Interviewer: The target is the bacterial addiction module toxin RelE: MLKPIIWIGSSLKDLKEFPKEVQREFGYALCQAQMNKKHHRTNPLKGFDGVMEIVSDYDKDTYRGIYTYKLGVNIYVLHTFKKKSKKGIKTPKEEIEVIKQRLKRAKEIAEGK

The starting antibody Fv, numbered sequentially along each chain, is: VH: EVQLVESGGGLVQPGGSLRLSCAASGLTLSKNLIRWVRQAPGKGLEWVSLIWQNLLIEYADSVKGRFIISRHNSKNILYLQMNSLRAEDTAVYFCARAGLGGGLDVWGQGTAVTVSA VL: DIQLTQSPSFLSASVGDRVTITCRASQGIGNDLAWYQQKPGRAPKLLIYAASSLQSGVPSRFSGSGSGTVFTLTISSLQPEDFATYYCQQSYKFSLTFGQGTKLEIK

Here is the predicted structure of the unmutated complex.
Amino acid sequence: MLKPIIWIGSSLKDLKEFPKEVQREFGYALCQAQMNKKHHRTNPLKGFDGVMEIVSDYDKDTYRGIYTYKLGVNIYVLHTFKKKSKKGIKTPKEEIEVIKQRLKRAKEIAEGK
Amino acid sequence: EVQLVESGGGLVQPGGSLRLSCAASGLTLSKNLIRWVRQAPGKGLEWVSLIWQNLLIEYADSVKGRFIISRHNSKNILYLQMNSLRAEDTAVYFCARAGLGGGLDVWGQGTAVTVSA
Amino acid sequence: DIQLTQSPSFLSASVGDRVTITCRASQGIGNDLAWYQQKPGRAPKLLIYAASSLQSGVPSRFSGSGSGTVFTLTISSLQPEDFATYYCQQSYKFSLTFGQGTKLEIK
Repeated sequence: MLKPIIWIGSSLKDLKEFPKEVQREFGYALCQAQMNKKHHRTNPLKGFDGVMEIVSDYDKDTYRGIYTYKLGVNIYVLHTFKKKSKKGIKTPKEEIEVIKQRLKRAKEIAEGK
Repeated sequence: EVQLVESGGGLVQPGGSLRLSCAASGLTLSKNLIRWVRQAPGKGLEWVSLIWQNLLIEYADSVKGRFIISRHNSKNILYLQMNSLRAEDTAVYFCARAGLGGGLDVWGQGTAVTVSA
Repeated sequence: DIQLTQSPSFLSASVGDRVTITCRASQGIGNDLAWYQQKPGRAPKLLIYAASSLQSGVPSRFSGSGSGTVFTLTISSLQPEDFATYYCQQSYKFSLTFGQGTKLEIK
């Protein structure tokens, strides 16, 4: 049986605001994760255990989707956000804080809280 | 027991329309990746369309703009609305669920569509 | 689109034979390759997913191997019920493609 997808906070709402091409790539990457596959545009997120990052480039912008793959029987989508062009390094602390808070929430759900 | 059952196939004239249904039991269509796949007489398999949750709907280029996939969640039925049908759309149409590894692990028995003048 | 080419297109073999079918992809697809058996008048049946994983309920005489661009399906000891057409299929992209098929006849 495939792992269900659980969207934490505004992660789904935020994703639906992205260009359709980004939504399609994220959608298929998450669908592959559900099928116990790794999409070629996903990598482990540094600084977190059991967390993956989907990267999609569209029109000089980079979009990122953050999900868990080792937390219970579900896949939790923690965060989806746009990273403005160039440098590649934007306000990672703001996004990292969102990821940390939502990871804590995902762990509570996995523990039956 | 997991089952997919297609229906709605038949004979239709070129330019006509037909709606196929895929009824599911033992699985929830809205929680799975479901595909339409067709097979022309004596030919191989061709992917037609997919639907996954409320996020992903895609079509093969050969049917884009003419076919519309949709899902009725409470009835647990998937639809394929086929418009502007052409002779090359003649095939047996299957609905199938993508399982582990992306392999199609549940198939219906298919419904035949014939597009002929 | 990712093209899959199977070889041979047609194969005749005896019960008990070891049979190998090859699928070649036009680009690397990792292990995103499945194998199907289809008998006349029936829907395809999944045999192998993820290149080498045996689907539940499929006899262990079926096995798959390969990665990247070249994949094989092997039947270690052919049985009368294995008469069918075999297809490979990639799921690396959402736009699935299938090989053209290999028809296996039992002598």

Designer: Every structure and outcome here is computed, and none has been checked by experiment.

Interviewer: The first trial is H:G101Y, with H: marking the heavy chain, L: the light and no prefix the target. This CDR-H3 glycine forms a backbone hydrogen bond with Met35. Is the mutation predicted to gain affinity?

Designer: Yes, predicted affinity improves, making this the current lead. Tyrosine keeps that bond, hydrogen-bonds to Asn36 and lies against Asn36 and Lys37, probably engaging a loop surface that glycine leaves bare.

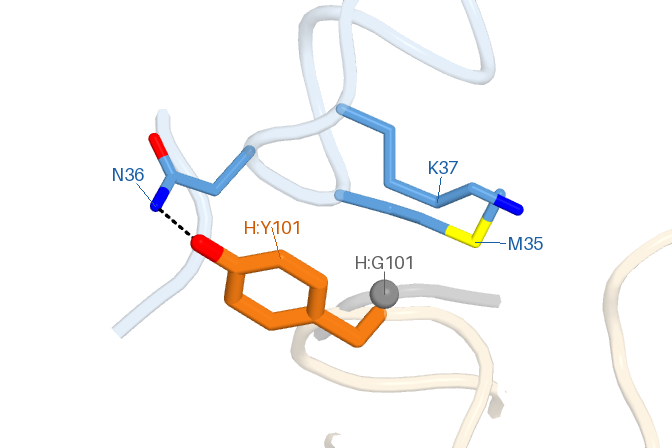
H:G101Y beside Met35, Asn36 and Lys37, with the old side chain gray, the new orange and target residues blue. Each close-up shows one of several predicted models, with close polar atoms joined by dashes; the text counts only contacts that most of the models share.

Interviewer: Next come H:L56F and H:Y101S together. The CDR-H2 leucine rests on helix residues Arg24, Gly27, Tyr28 and Cys31, while the tyrosine holds that loop. Is this variant stronger than the current lead?

Designer: No, it is predicted to be much weaker. Phenylalanine touches only Gly27, and serine loses Asn36. A poorly fitting ring, a shorter reach or both could be responsible.

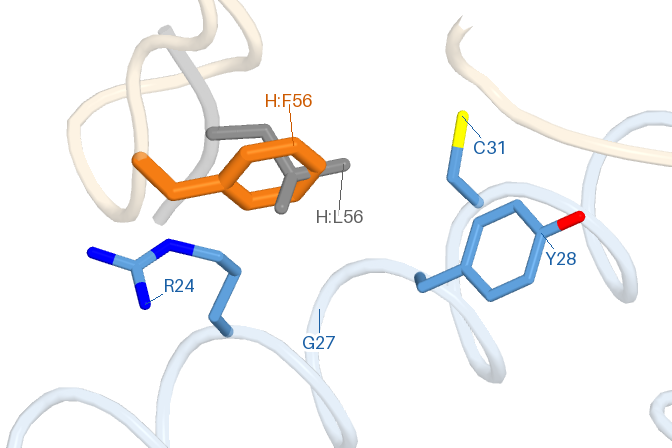
H:L56F with Arg24, Gly27, Tyr28 and Cys31.

Interviewer: Does H:Y101R, replacing the tyrosine over Asn36 and Lys37, improve binding?

Designer: No, modelled binding stays about the same, so tyrosine remains. Arginine retains the Met35 bond, touches Lys37 and hydrogen-bonds to the Asn36 backbone, suggesting that a ring isn't essential.

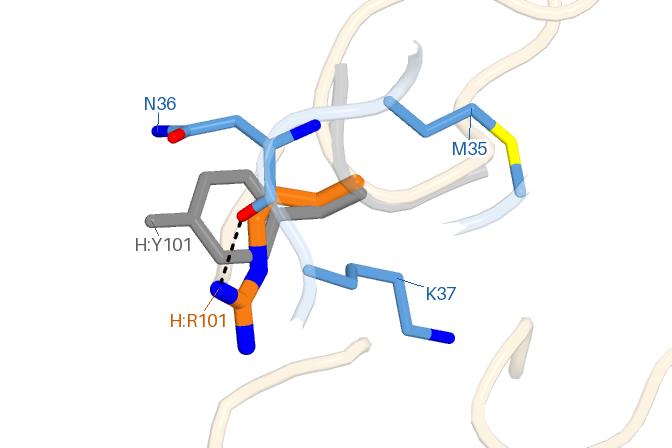
H:Y101R with Met35, Asn36 and Lys37.

Interviewer: In CDR-L3, L:Ser91 makes a backbone hydrogen bond to Lys37, and L:Phe94 covers Tyr28, Cys31 and Gln32. Is the L:S91W plus L:F94I version a better binder?

Designer: It's a far poorer one in the prediction. Tryptophan meets Met35 and Lys37 but loses the bond. Isoleucine contacts only Tyr28, adding a backbone hydrogen bond there. Crowding or reduced helix coverage could each contribute.

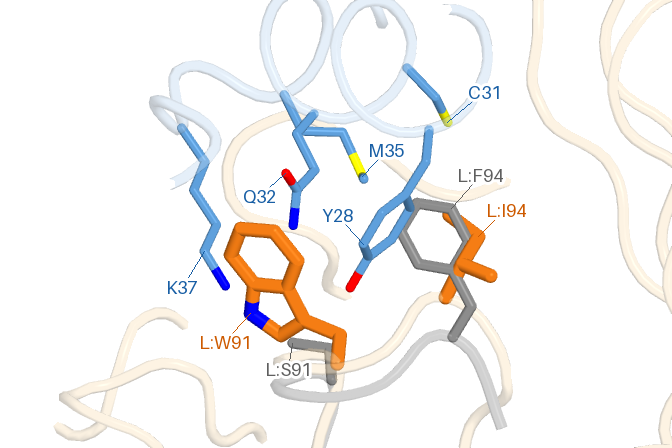
L:F94I and L:S91W with Tyr28, Cys31, Gln32, Met35 and Lys37.

Interviewer: H:Leu33, in CDR-H1, sits against Cys31 and Met35. Does H:L33N raise affinity?

Designer: No, it reduces predicted affinity. Asparagine keeps only Cys31, and L:Phe94 loses Cys31 and Gln32. A polar amide probably suits this greasy, sulfur-containing patch poorly.

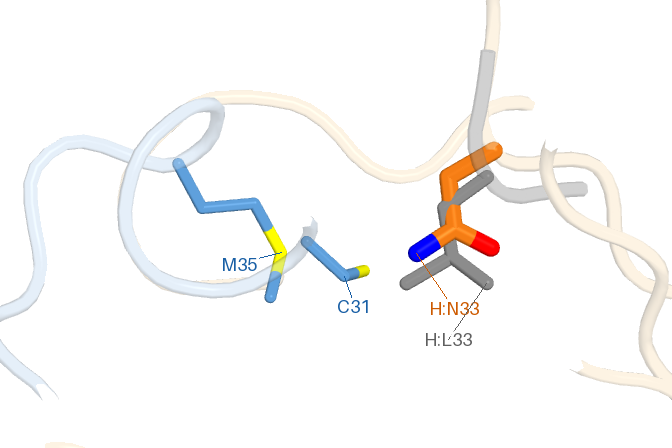
H:L33N with Cys31 and Met35.

Interviewer: H:Gly99, in CDR-H3, only grazes Leu2 and Met35. Is H:G99Y stronger than the current lead?

Designer: No, they are computed to be equivalent, and glycine stays. The ring reaches Leu2, but that added contact apparently offers little.

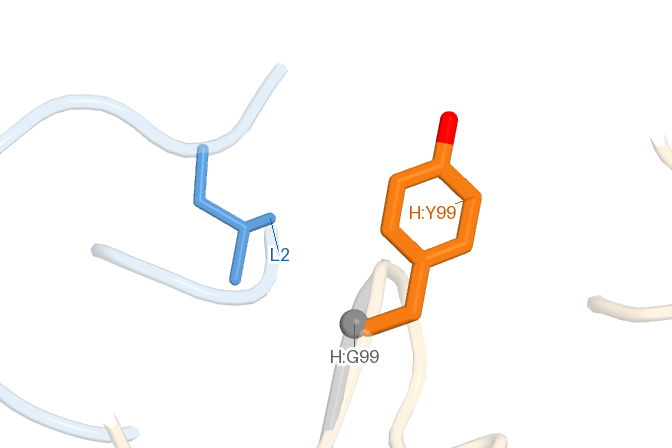
H:G99Y with Leu2.

Interviewer: H:Trp52, in CDR-H2, spans Ile5, Gly27, Leu30 and Cys31 and hydrogen-bonds to Gln34. Does H:W52V help binding?

Designer: No, predicted binding is far worse. Valine reaches only Cys31, and the binder shifts position. The broad indole probably anchors it, bridging strand and helix while donating a hydrogen bond that valine cannot.

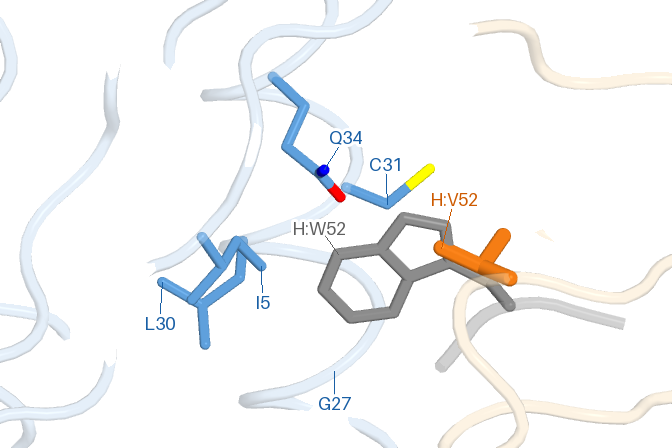
H:W52V with Ile5, Gly27, Leu30, Cys31 and Gln34.

Interviewer: L:Asp32, in CDR-L1, forms a salt bridge with Lys37. Is the L:D32S version the better binder?

Designer: No, it's modelled as much poorer. Serine is short and neutral and hardly reaches Lys37, so losing the charge pair is the likely cause.

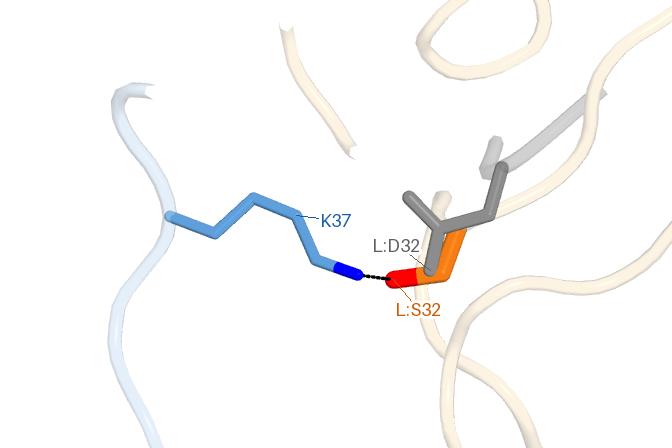
L:D32S with Lys37.

Interviewer: H:Leu100, in CDR-H3, leans on Leu2. Is H:L100V an affinity gain?

Designer: No, predicted affinity drops sharply. Valine merely brushes Met1, Leu2, Met35 and Asn36, and the heavy chain loses hydrogen bonds to Lys16 and Gln34. Leucine's extra length seems necessary to reach the target's N-terminus.

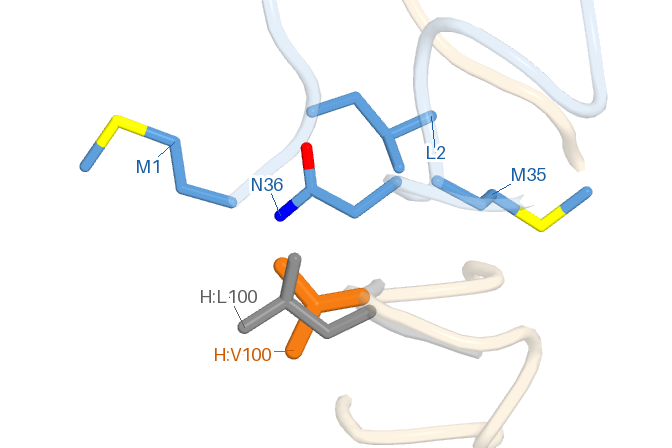
H:L100V with Met1, Leu2, Met35 and Asn36.

Interviewer: Now H:N54D with H:G102N. The CDR-H2 asparagine has a backbone hydrogen bond to Lys16, and the CDR-H3 glycine skims Met35. Is the pair stronger than the current lead?

Designer: No, weaker by prediction. H:Asn102 settles against Met35, but H:Asp54 scarcely meets Lys16 and H:Leu100 loses Leu2. The added side chain may disturb CDR-H3, though this trial cannot separate the mutations.

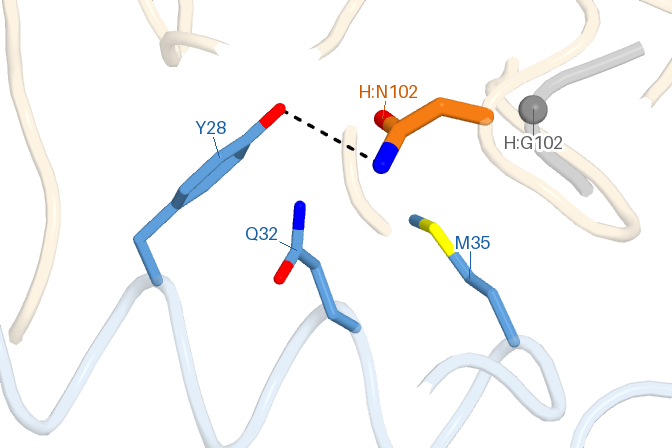
H:G102N with Tyr28, Gln32 and Met35.

Interviewer: H:Gln53, in CDR-H2, lightly touches Ile5, as L:Tyr92 in CDR-L3 does Lys37. Do H:Q53M and L:Y92E together improve binding?

Designer: Yes, predicted binding goes up, and both join the current lead. Methionine lies against Ile5 and Trp7, plausibly suiting that hydrophobic strand. Glutamate makes little contact with Lys37, though its charge might help. Neither can be credited alone.

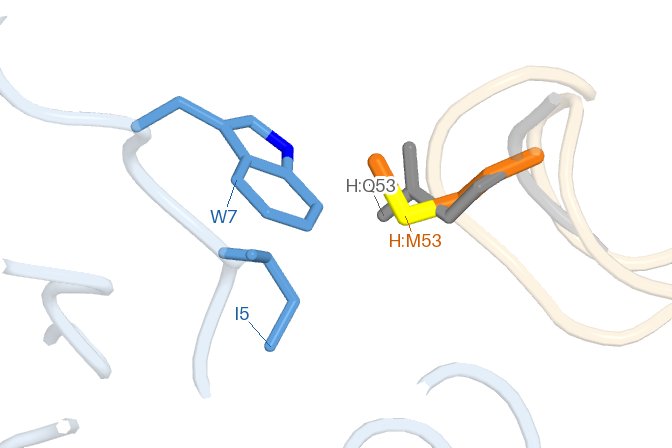
H:Q53M with Ile5 and Trp7.

Interviewer: What about L:S91R with L:F94S? The serine bonds to Lys37, and the phenylalanine now covers Tyr28, Cys31, Gln32 and Met35. Is that a better binder?

Designer: No, a far poorer one, as computed. Arginine puts positive charge beside Lys37, and the new serine only brushes Tyr28. Repulsion and lost packing are both plausible causes.

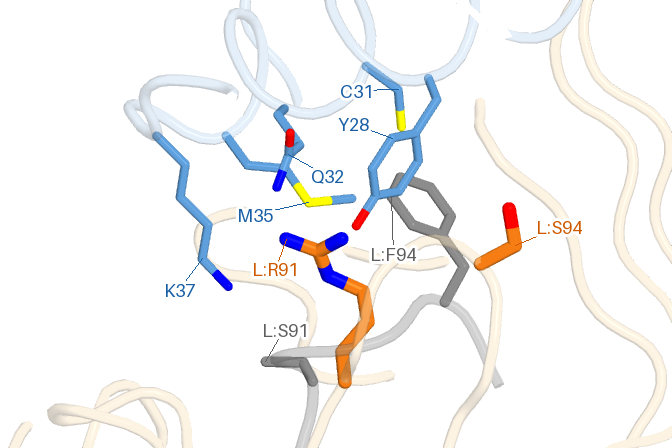
L:F94S and L:S91R with Tyr28, Cys31, Gln32, Met35 and Lys37.

Interviewer: Next are H:G99I and H:Y101Q. The glycine grazes Leu2 and Met35, and the tyrosine holds Met35, Asn36 and Lys37. Does affinity rise?

Designer: No, predicted affinity falls steeply. The binder cannot be placed reliably, so there are no contacts to explain why.

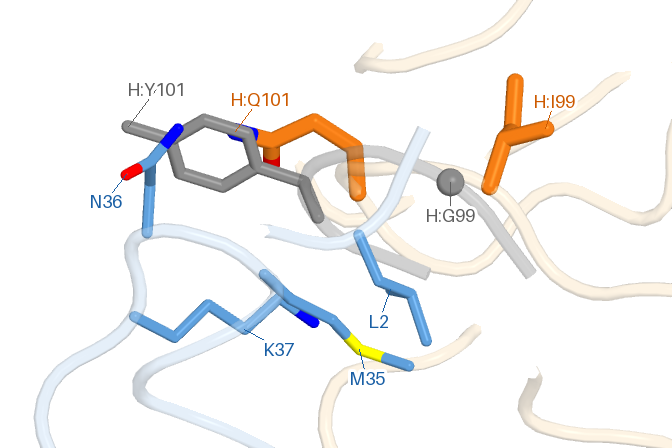
H:Y101Q and H:G99I with Leu2, Met35, Asn36 and Lys37.

Interviewer: L:D32E changes the salt-bridge partner of Lys37, and L:F94L the ring over Tyr28, Cys31, Gln32 and Met35. Is this combination stronger than the current lead?

Designer: No, it is predicted to be equivalent, and neither is kept. Glutamate preserves the salt bridge, which suggests charge matters more than length. Leucine touches only Tyr28, so the ring's wider coverage may be dispensable in this pairing.

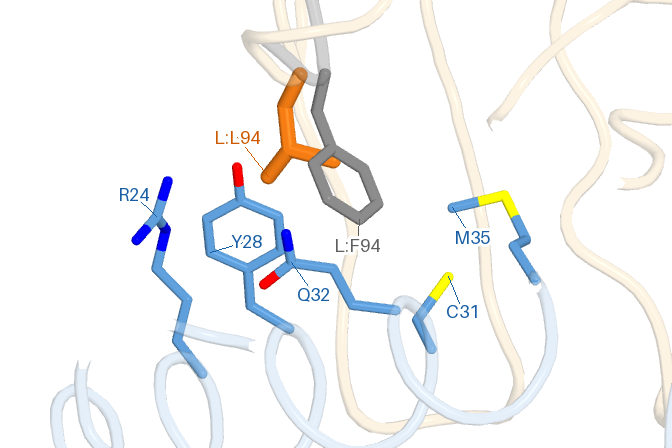
L:F94L with Arg24, Tyr28, Cys31, Gln32 and Met35.

Interviewer: H:Gly99 still sits loosely by Leu2 and Met35. Does H:G99Y improve binding on the current lead?

Designer: No, modelled binding is about level, so glycine remains. Tyrosine again reaches Leu2, apparently finding room but no benefit.

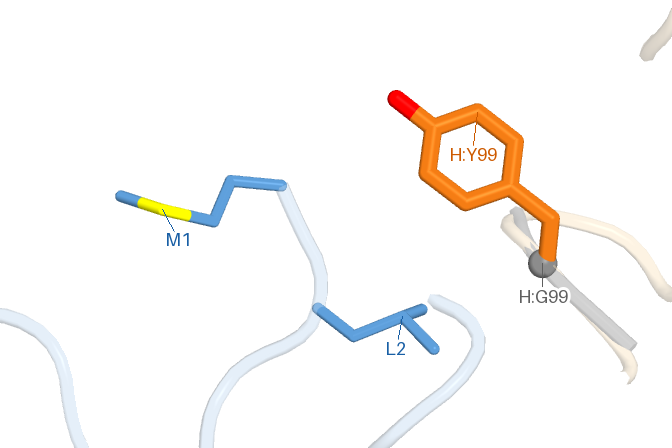
H:G99Y with Met1 and Leu2.

Interviewer: Is H:L33F, replacing the leucine against Cys31 and Met35, the better binder?

Designer: No, it's predicted to be much poorer. Phenylalanine keeps both contacts, but H:Leu55 and H:Leu56 lose Gly27, and H:Lys31 loses its bond to Gln34. The bulk may nudge neighbouring residues away. Given the asparagine result, size and hydrophobicity both seem to matter.

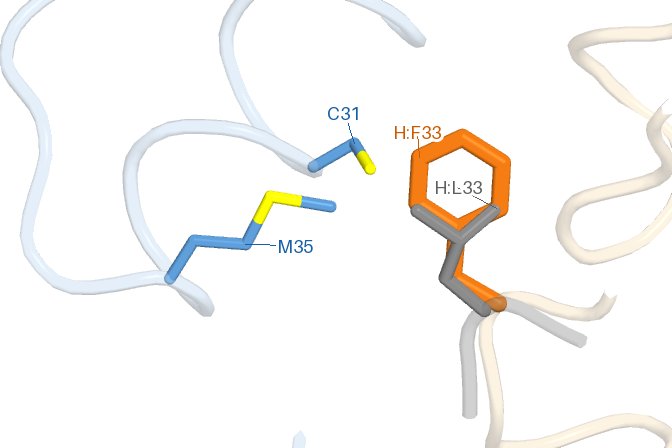
H:L33F with Cys31 and Met35.

Interviewer: In the current lead, H:Asn54 only just touches Lys16. Is H:N54D alone an affinity gain?

Designer: Yes, predicted affinity improves, and it is kept. Aspartate makes a backbone hydrogen bond to Lys16, and H:Arg97 gains contact with Leu2. Negative charge near the lysine may help, although no salt bridge appears. The earlier loss could therefore reflect H:G102N or the different background.

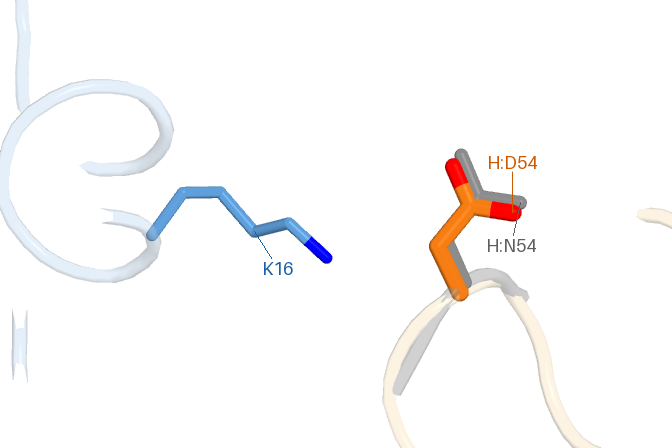
H:N54D with Lys16.

Interviewer: Which design is best overall?

Designer: The one carrying H:G101Y, H:Q53M, L:Y92E and H:N54D. It has a confidently modelled interface and is predicted to bind far better than the start: VH: EVQLVESGGGLVQPGGSLRLSCAASGLTLSKNLIRWVRQAPGKGLEWVSLIWMDLLIEYADSVKGRFIISRHNSKNILYLQMNSLRAEDTAVYFCARAGLYGGLDVWGQGTAVTVSA VL: DIQLTQSPSFLSASVGDRVTITCRASQGIGNDLAWYQQKPGRAPKLLIYAASSLQSGVPSRFSGSGSGTVFTLTISSLQPEDFATYYCQQSEKFSLTFGQGTKLEIK

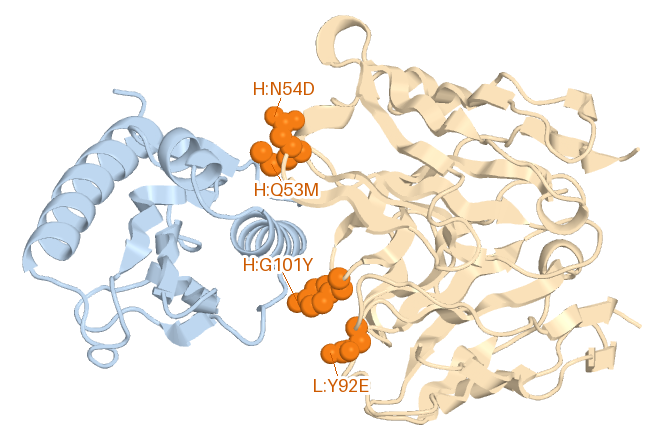
The final complex, with the target pale blue, the binder pale orange and side chains that differ from the start as orange spheres.

Interviewer: What does this target want from a binder?

Designer: The predictions favor closely fitted hydrophobic groups along the helix from Arg24 to Met35: the large H:Trp52, medium-sized H:Leu33 and H:Leu56, and phenylalanine or perhaps leucine at L:94. H:Leu100 reaches the N-terminus, and H:Met53 may help by covering Ile5 and Trp7.

Around that core, they favor an acid at L:32 for Lys37, aspartate at H:54 near Lys16, and tyrosine or arginine at H:101 to reach Asn36. H:Glu58 pairs with Arg24, though no trial tests it.

They disfavor shrinking H:Trp52 or H:Leu100, making H:Leu33 polar or bulkier, and removing the charge at L:32. Large or positive residues at L:91 and a ring at H:56 also look risky, though that evidence comes only from paired mutations.